The target is a protein containing a serine aminopeptidase S33 domain, from Gammaproteobacteria. The site is made mostly of loops, which mix glycines and histidines with acidic and hydrophobic side chains.

Target sequence: MNKNHFLIEGDAGPIEATLDQPESPERNAIAVCCHPHPVHGGAMTNKVIYTVSRTLAGLGIPSLRFNFRGVGESAGDYDEGKGEQQDLIKAIEWMREKYPNRPLWLAGFSFGSWIAALQAKRQGANQLISIAPPVNRFSFDEFEIPDCPWLVVQGDADEVVDPDAVFKWLEDLSVKPDVIRMEDAGHFFHSRLVELREQMEENLKQHLPENL

We begin with a helical minibinder of 66 residues: MKLTKKDKRFLERYYKRVKKKWEEYLKTKDLESFNKKMRKIRKYRRKANRLLNENQEFKSKYSFFI

Here is the predicted structure of the unmutated complex.
């Protein structure tokens, strides 16, 4: 453990976390990033969520990745999204204490996008980023569309999250996010992570907060 | 980097066990039983996560839900 890799107090015990330090110029925001399904190999080291977090750090936003309960050095057990939302809340609280009075950006990949979405409005997020939202696997009935910019990224060759289900879900929403459809990209964006970063950067530049 | 033959067999055995436990959970909705069984293999989960993270080409093979 060091200054960028540490434990946070959580409801189920310690939460393992990594802080991706911002590049200059640092901006007036914080980010928290949610990894994919903890039972099936998801962790904060997942290459997709790592790429997302490093992208945000490259835009000047300190970005926290953390392991959900039961993953890596995080205590507790898988809790069907209930406890995982509490883990996210604790990660947000830690970032808000370290960086007071900064707008909050939330990001998630797959399972993590579901958890981030469920908390985005309640936590007062100023940007939501959803990578491959699993609308056909988890209930979004309790999702409240946040009052902030919302970016969805979806590969149209995704073998895990049905792209047609995602696009149909988005089409039916009363308020629509910005959507990046990555042609021929699979769920893990294999060989496409640089493109993912570049497309996210291009969209997110229009919403960047002021420099510190 | 390519997985060694030994690492490949480890991943196959580990995720077969995880998939079986997950499928039982989906049928029974017994979270406590699922978590009890998953705790018994927790030490192997760290190794499995490391191997998959270092060998991204195998993620789709061993990811059967999000």

Every structure here is a computed model, and every verdict on binding is a prediction from such a model, not a measurement. Each candidate makes one mutation in the incumbent, the best design so far.

First comes R39→W, in the binder's second helix. The arginine lies against target D77 and forms a salt bridge with it. The R39→W variant is predicted to bind the target far worse. No reliable pose emerges, so we cannot say what the tryptophan touches. It cannot pair with a carboxylate as arginine does, which may explain the loss.

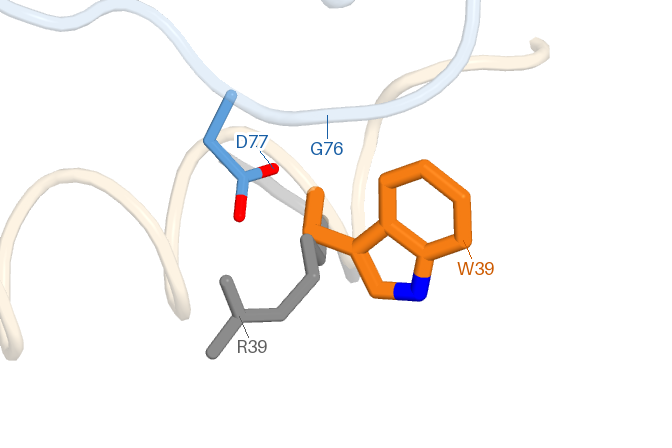
R39→W overlaid on the incumbent's pose near target G76 and D77, with the old side chain gray, the new one orange and target residues blue. These views use one predicted model apiece and draw its polar contacts as dashes; some don't hold up in repeat predictions, and the text doesn't count them.

One turn back along that helix, binder N35 rests on target D77 and hydrogen bonds to the backbone of target Y78. Let's talk about N35→Y. It is expected to hurt binding badly. The model cannot place this variant with confidence. Plausibly, a large ring fits poorly where a short amide reaches the target's backbone.

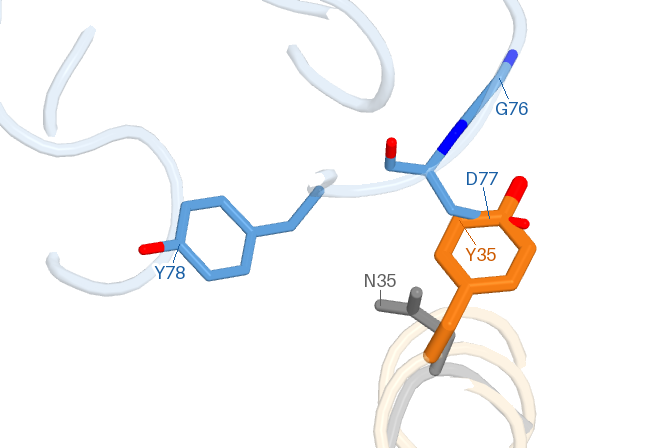
N35→Y overlaid on the incumbent's pose, with target G76, D77 and Y78.

N53→A shortens a residue near the end of the binder's second helix that only grazes target T45. Predicted affinity class for N53→A: compromised. The pose becomes uncertain, and so faint an original contact does little to explain the result.

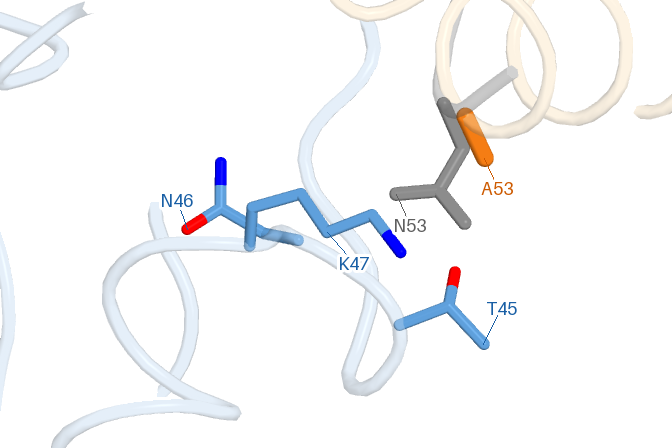
N53→A superimposed on the incumbent's pose beside target T45, N46 and K47.

N35→F replaces the binder asparagine that touches target D77 and bonds to the Y78 backbone. The model has this variant binding the target much worse, with no dependable pose. Phenylalanine has most of tyrosine's bulk and no side-chain hydrogen bonding group, so either size or the missing bond could be responsible.

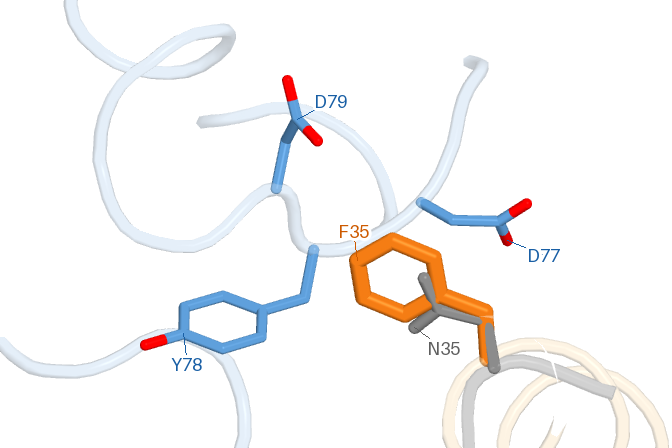
N35→F laid onto the incumbent's pose, with target D77, Y78 and D79.

Early in the second helix, binder L31 sits against target E80. Consider L31→Y. It is predicted to do serious harm to binding, and the new contacts cannot be assigned with confidence. Leucine can pack against the nonpolar stem of a glutamate, and a longer, rigid side chain may not fit the same space.

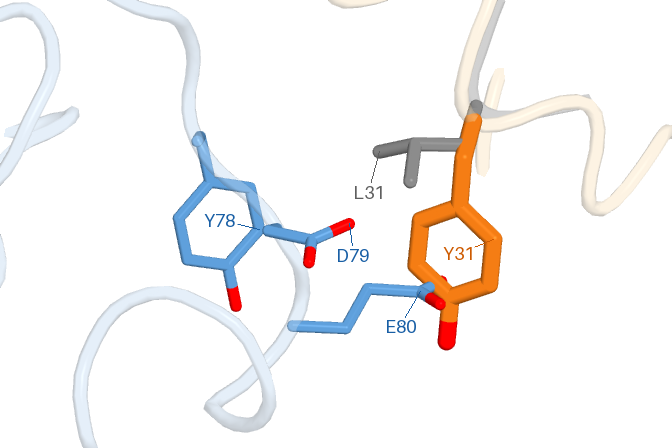
L31→Y overlaid on the incumbent's pose near target Y78, D79 and E80.

L31→F exchanges the same binder leucine, the neighbor of target E80, for a ring with no hydroxyl. Computed affinity class for L31→F: severely compromised. Again the placement is unresolved. Since both aromatics lose, their shape or size is a likelier cause than tyrosine's hydroxyl.

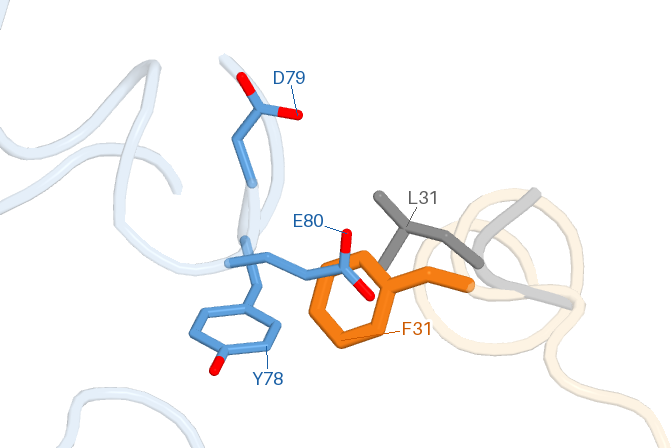
L31→F superimposed on the incumbent's pose, with target Y78, D79 and E80.

L31→E puts an acid where the binder's leucine meets target E80. This variant is expected to bind the target far worse. It yields no trustworthy pose, though repulsion from target D79 and E80 is a reasonable guess. All three replacements also give up leucine's compact, aliphatic shape.

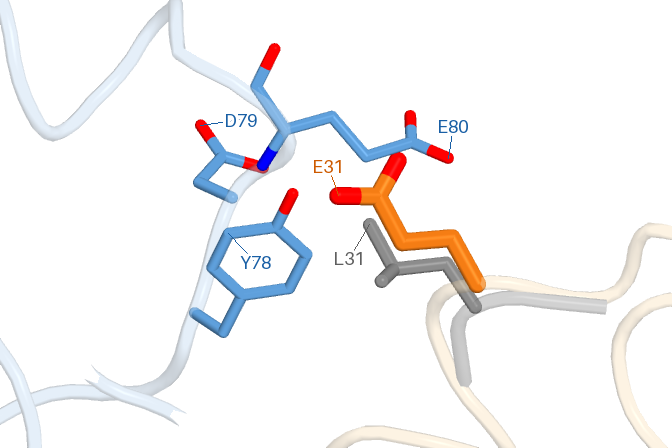
L31→E laid onto the incumbent's pose beside target Y78, D79 and E80.

Binder Q56, in the third helix, has no lasting contact with the target in the starting design. Let's talk about Q56→P. It hurts predicted binding and leaves the pose in doubt. Contacts offer no explanation, but proline lacks a backbone NH and may distort this part of the binder.

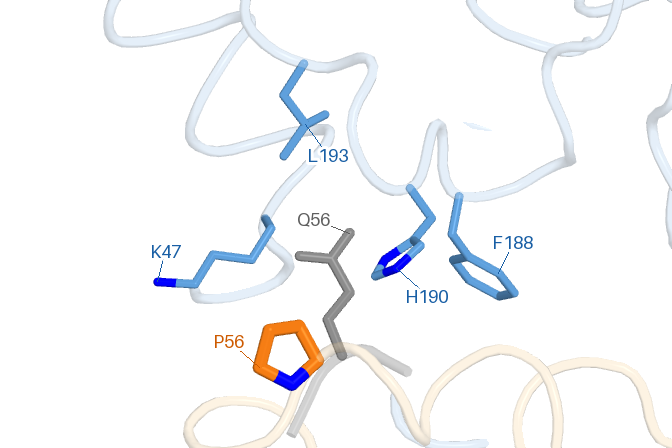
Q56→P overlaid on the incumbent's pose, with target K47, F188, H190 and L193.

N35→D keeps the size of the binder residue that meets target D77 and the Y78 backbone, while changing its charge. Expected affinity class for N35→D: heavily compromised. The variant has no well-defined placement. Aspartate cannot donate a hydrogen bond as the amide can, and it would bring negative charge next to D77. Either could matter.

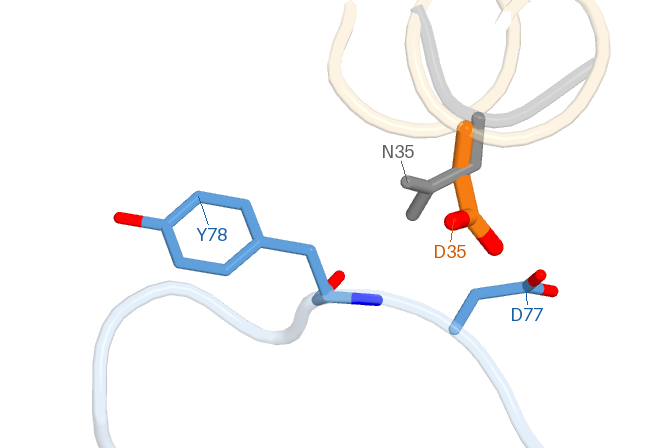
N35→D superimposed on the incumbent's pose near target D77 and Y78.

N35→T offers a small, neutral, polar side chain in place of the binder's amide at target D77 and Y78. The N35→T variant binds far worse in the prediction, and its contacts are uncertain. Threonine is shorter and branches close to the backbone. Taken together, the replacements suggest that this position depends on asparagine's particular reach and hydrogen bonding.

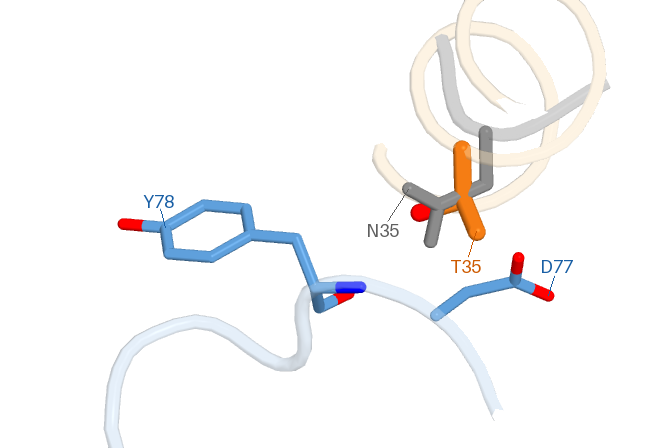
N35→T laid onto the incumbent's pose, with target D77 and Y78.

Next door in the second helix, binder F34 makes a hydrophobic contact with target V39. Take F34→R. It is computed to weaken binding greatly. We have no secure pose for the arginine, but a charged group is probably a poor substitute for a ring against valine's methyl groups.

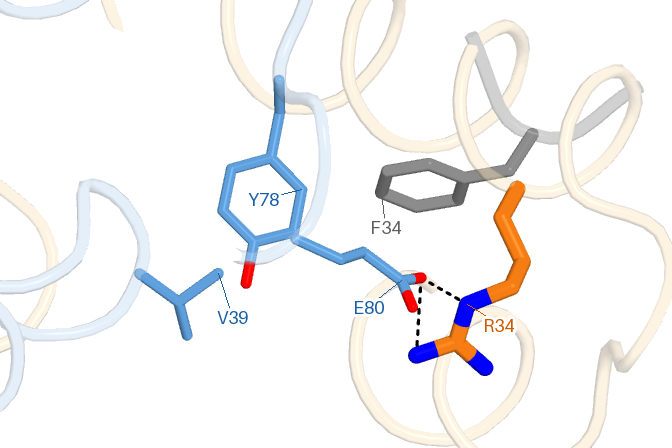
F34→R with target V39, Y78 and E80.

R45→Q changes a residue of the binder's second helix that hydrogen bonds to the backbone of target G70. Predicted affinity class for R45→Q: greatly improved. The glutamine bonds to the backbones of both target G70 and G72. One turn away, binder R42 now lies against G70 and bonds to the backbone of target G76.

Glycines leave a loop's backbone accessible, and an amide can both donate and accept hydrogen bonds there. The shorter side chain may also let the helix settle so that R42 reaches the loop. This candidate becomes the incumbent, and Q45 is carried forward.

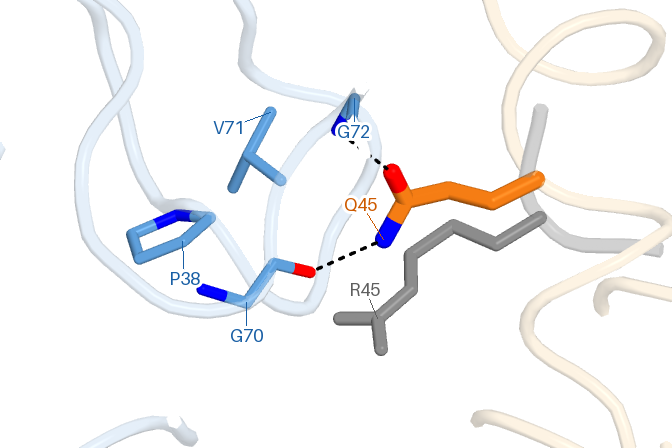
R45→Q with target P38, G70, V71 and G72.

In the new incumbent, binder K59 in the third helix leans on target F188, and the mutation is K59→Y. This variant is predicted to bind the target better. Tyrosine keeps the F188 contact, and its ring probably makes a better partner for phenylalanine than a flexible, charged lysine does.

Hydrogen bonds also appear elsewhere: from binder R42 to the target G70 backbone, between the binder F64 backbone and target R137, and between the backbones of binder I66 and target H37. Part of the gain may therefore be indirect. The incumbent is now R45→Q/K59→Y.

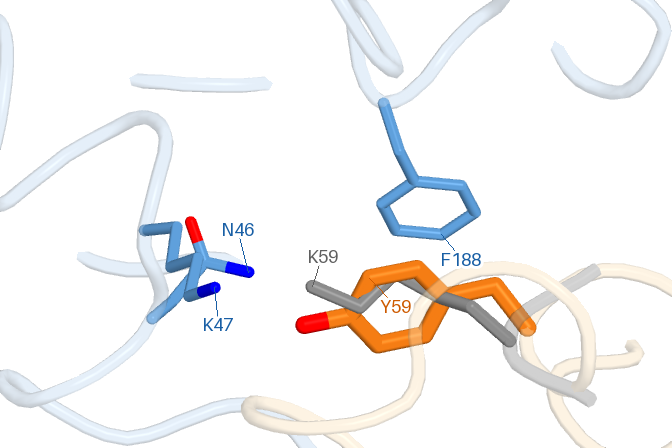
K59→Y with target N46, K47 and F188.

Binder L31 still rests against target E80. Let's talk about L31→E in this new background. It is expected to hurt binding severely. This time the model places the glutamate close to target D79 and E80, supporting the idea of charge repulsion. Binder R39 and N53 gain packing against target D77 and T45, respectively, but binder Q56, S63 and F64 lose their respective links to target H190, F188 and R137. Leucine stays.

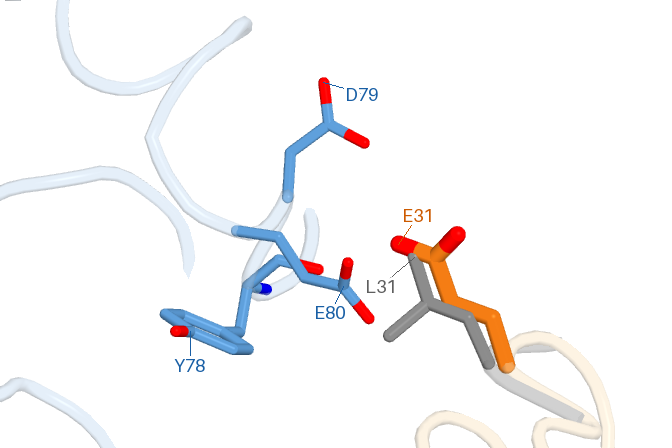
L31→E with target Y78, D79 and E80.

Y25→D alters the binder's first helix, where the tyrosine both touches and hydrogen bonds to target E80. Modeled affinity class for Y25→D: strongly compromised. The aspartate finds no stable contact. Binder R39 gains packing on target D77, while the same distant links to target H190, F188 and R137 disappear. Aspartate is probably too short to stand in for tyrosine, and its charge is ill suited to approaching E80.

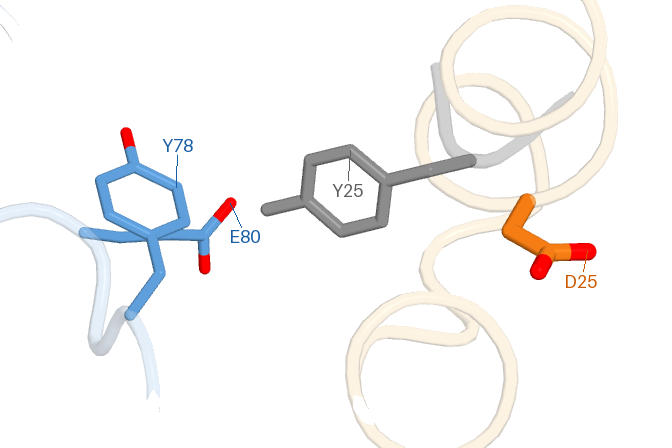
Y25→D with target Y78 and E80.

F65→D lies in the binder's terminal loop, where the phenylalanine rests against target H40. The F65→D variant is predicted to bind the target worse. The aspartate does form a salt bridge with target R137, and binder R46, N53 and Y59 pick up contacts with target G72, T45 and G41, respectively.

However, the ring's contact with H40 is gone, as are the hydrogen bonds from binder Q56, F64 and I66 to target H190, R137 and H37. The tail appears to rearrange, and the new salt bridge seems not to repay the cost.

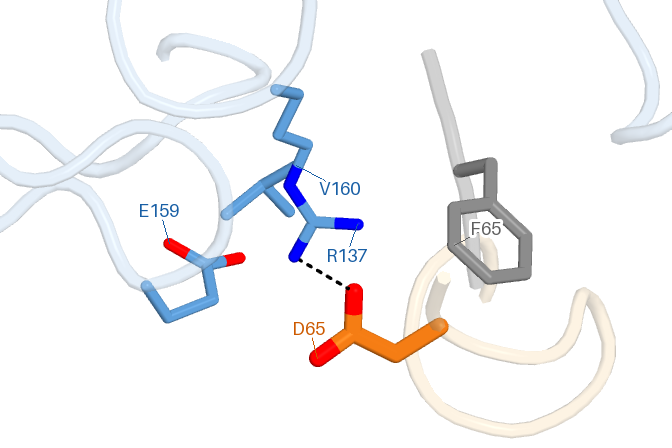
F65→D with target R137, E159 and V160, the old binder laid onto the new pose.

Binder Q45 hydrogen bonds to the backbones of target G70 and G72. Now consider Q45→Y. It hurts binding in the model. The ring lies against target V71 and G72 without making those bonds. Binder R42 gains a salt bridge to target D77 but loses its bond to G72, binder N49 leaves target G41, and binder N53 loses its bond to the target T45 backbone. This loop seems to suit a modest amide better than either a ring or a long arginine.

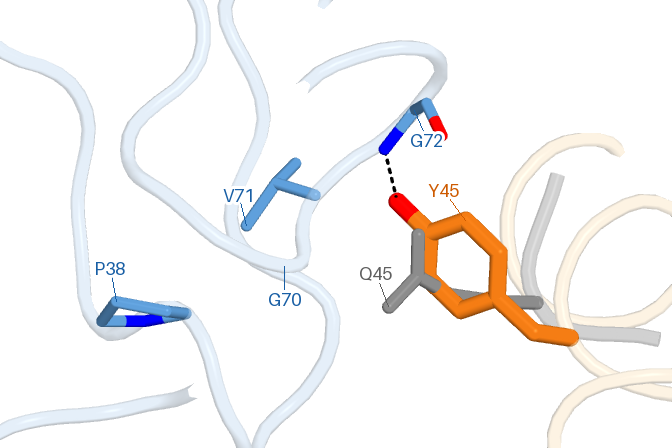
Q45→Y with target P38, G70, V71 and G72.

N53→T changes a binder residue that, in the incumbent, hydrogen bonds to the backbone of target T45. Predicted affinity class for N53→T: essentially unaltered. Threonine hydrogen bonds to T45 and nestles against both it and target K47. Meanwhile, binder N49, Q56 and S63 lose interactions with target G41, H190 and F188, respectively. The gains and losses may simply cancel, and the incumbent keeps N53.

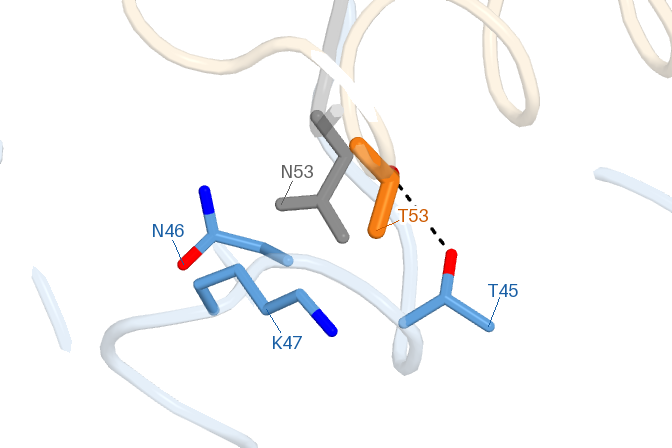
N53→T with target T45, N46 and K47.

The best design overall is R45→Q/K59→Y. It is predicted to bind far better than the starting design, and its interface is modeled with confidence.

Final sequence: MKLTKKDKRFLERYYKRVKKKWEEYLKTKDLESFNKKMRKIRKYQRKANRLLNENQEFYSKYSFFI

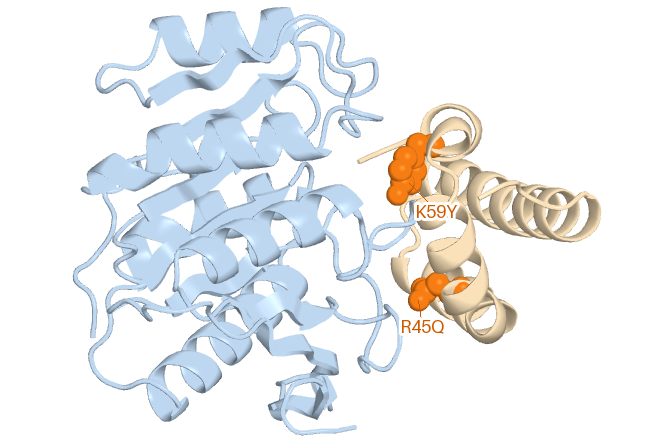
The whole final complex, with the target pale blue, the binder pale orange and the side chains of R45→Q/K59→Y as orange spheres.

What does this target want from a binder? Along its acidic stretch from D77 to E80, the predictions favor keeping binder R39 for a salt bridge, N35 for a backbone hydrogen bond, L31 for aliphatic packing and Y25 for a long-reaching hydroxyl. At the target's glycine-rich loop from G70 to G76, they favor side chains that bond to backbone, namely binder Q45 together with R42. Nearby, binder R46 pairs with target E16 and E73, though no mutation tests R42 or R46 directly.

Elsewhere the predictions favor rings: binder F34 against target V39, Y59 against target F188 and F65 against target H40. Two further untested residues sit prominently in the modeled interface, binder W22 among target H37, V39, H40 and Y78, and binder I66 in a pocket that includes target P134, F138, V160 and V161. Binder position 53 accepts a small polar residue, either asparagine or threonine.

As for what to avoid on the binder, the predictions argue against acids at 25, 31, 35 and 65, aromatic bulk at 31, 35, 39 and 45, arginine at 34 and 45, threonine at 35, alanine at 53 and proline at 56.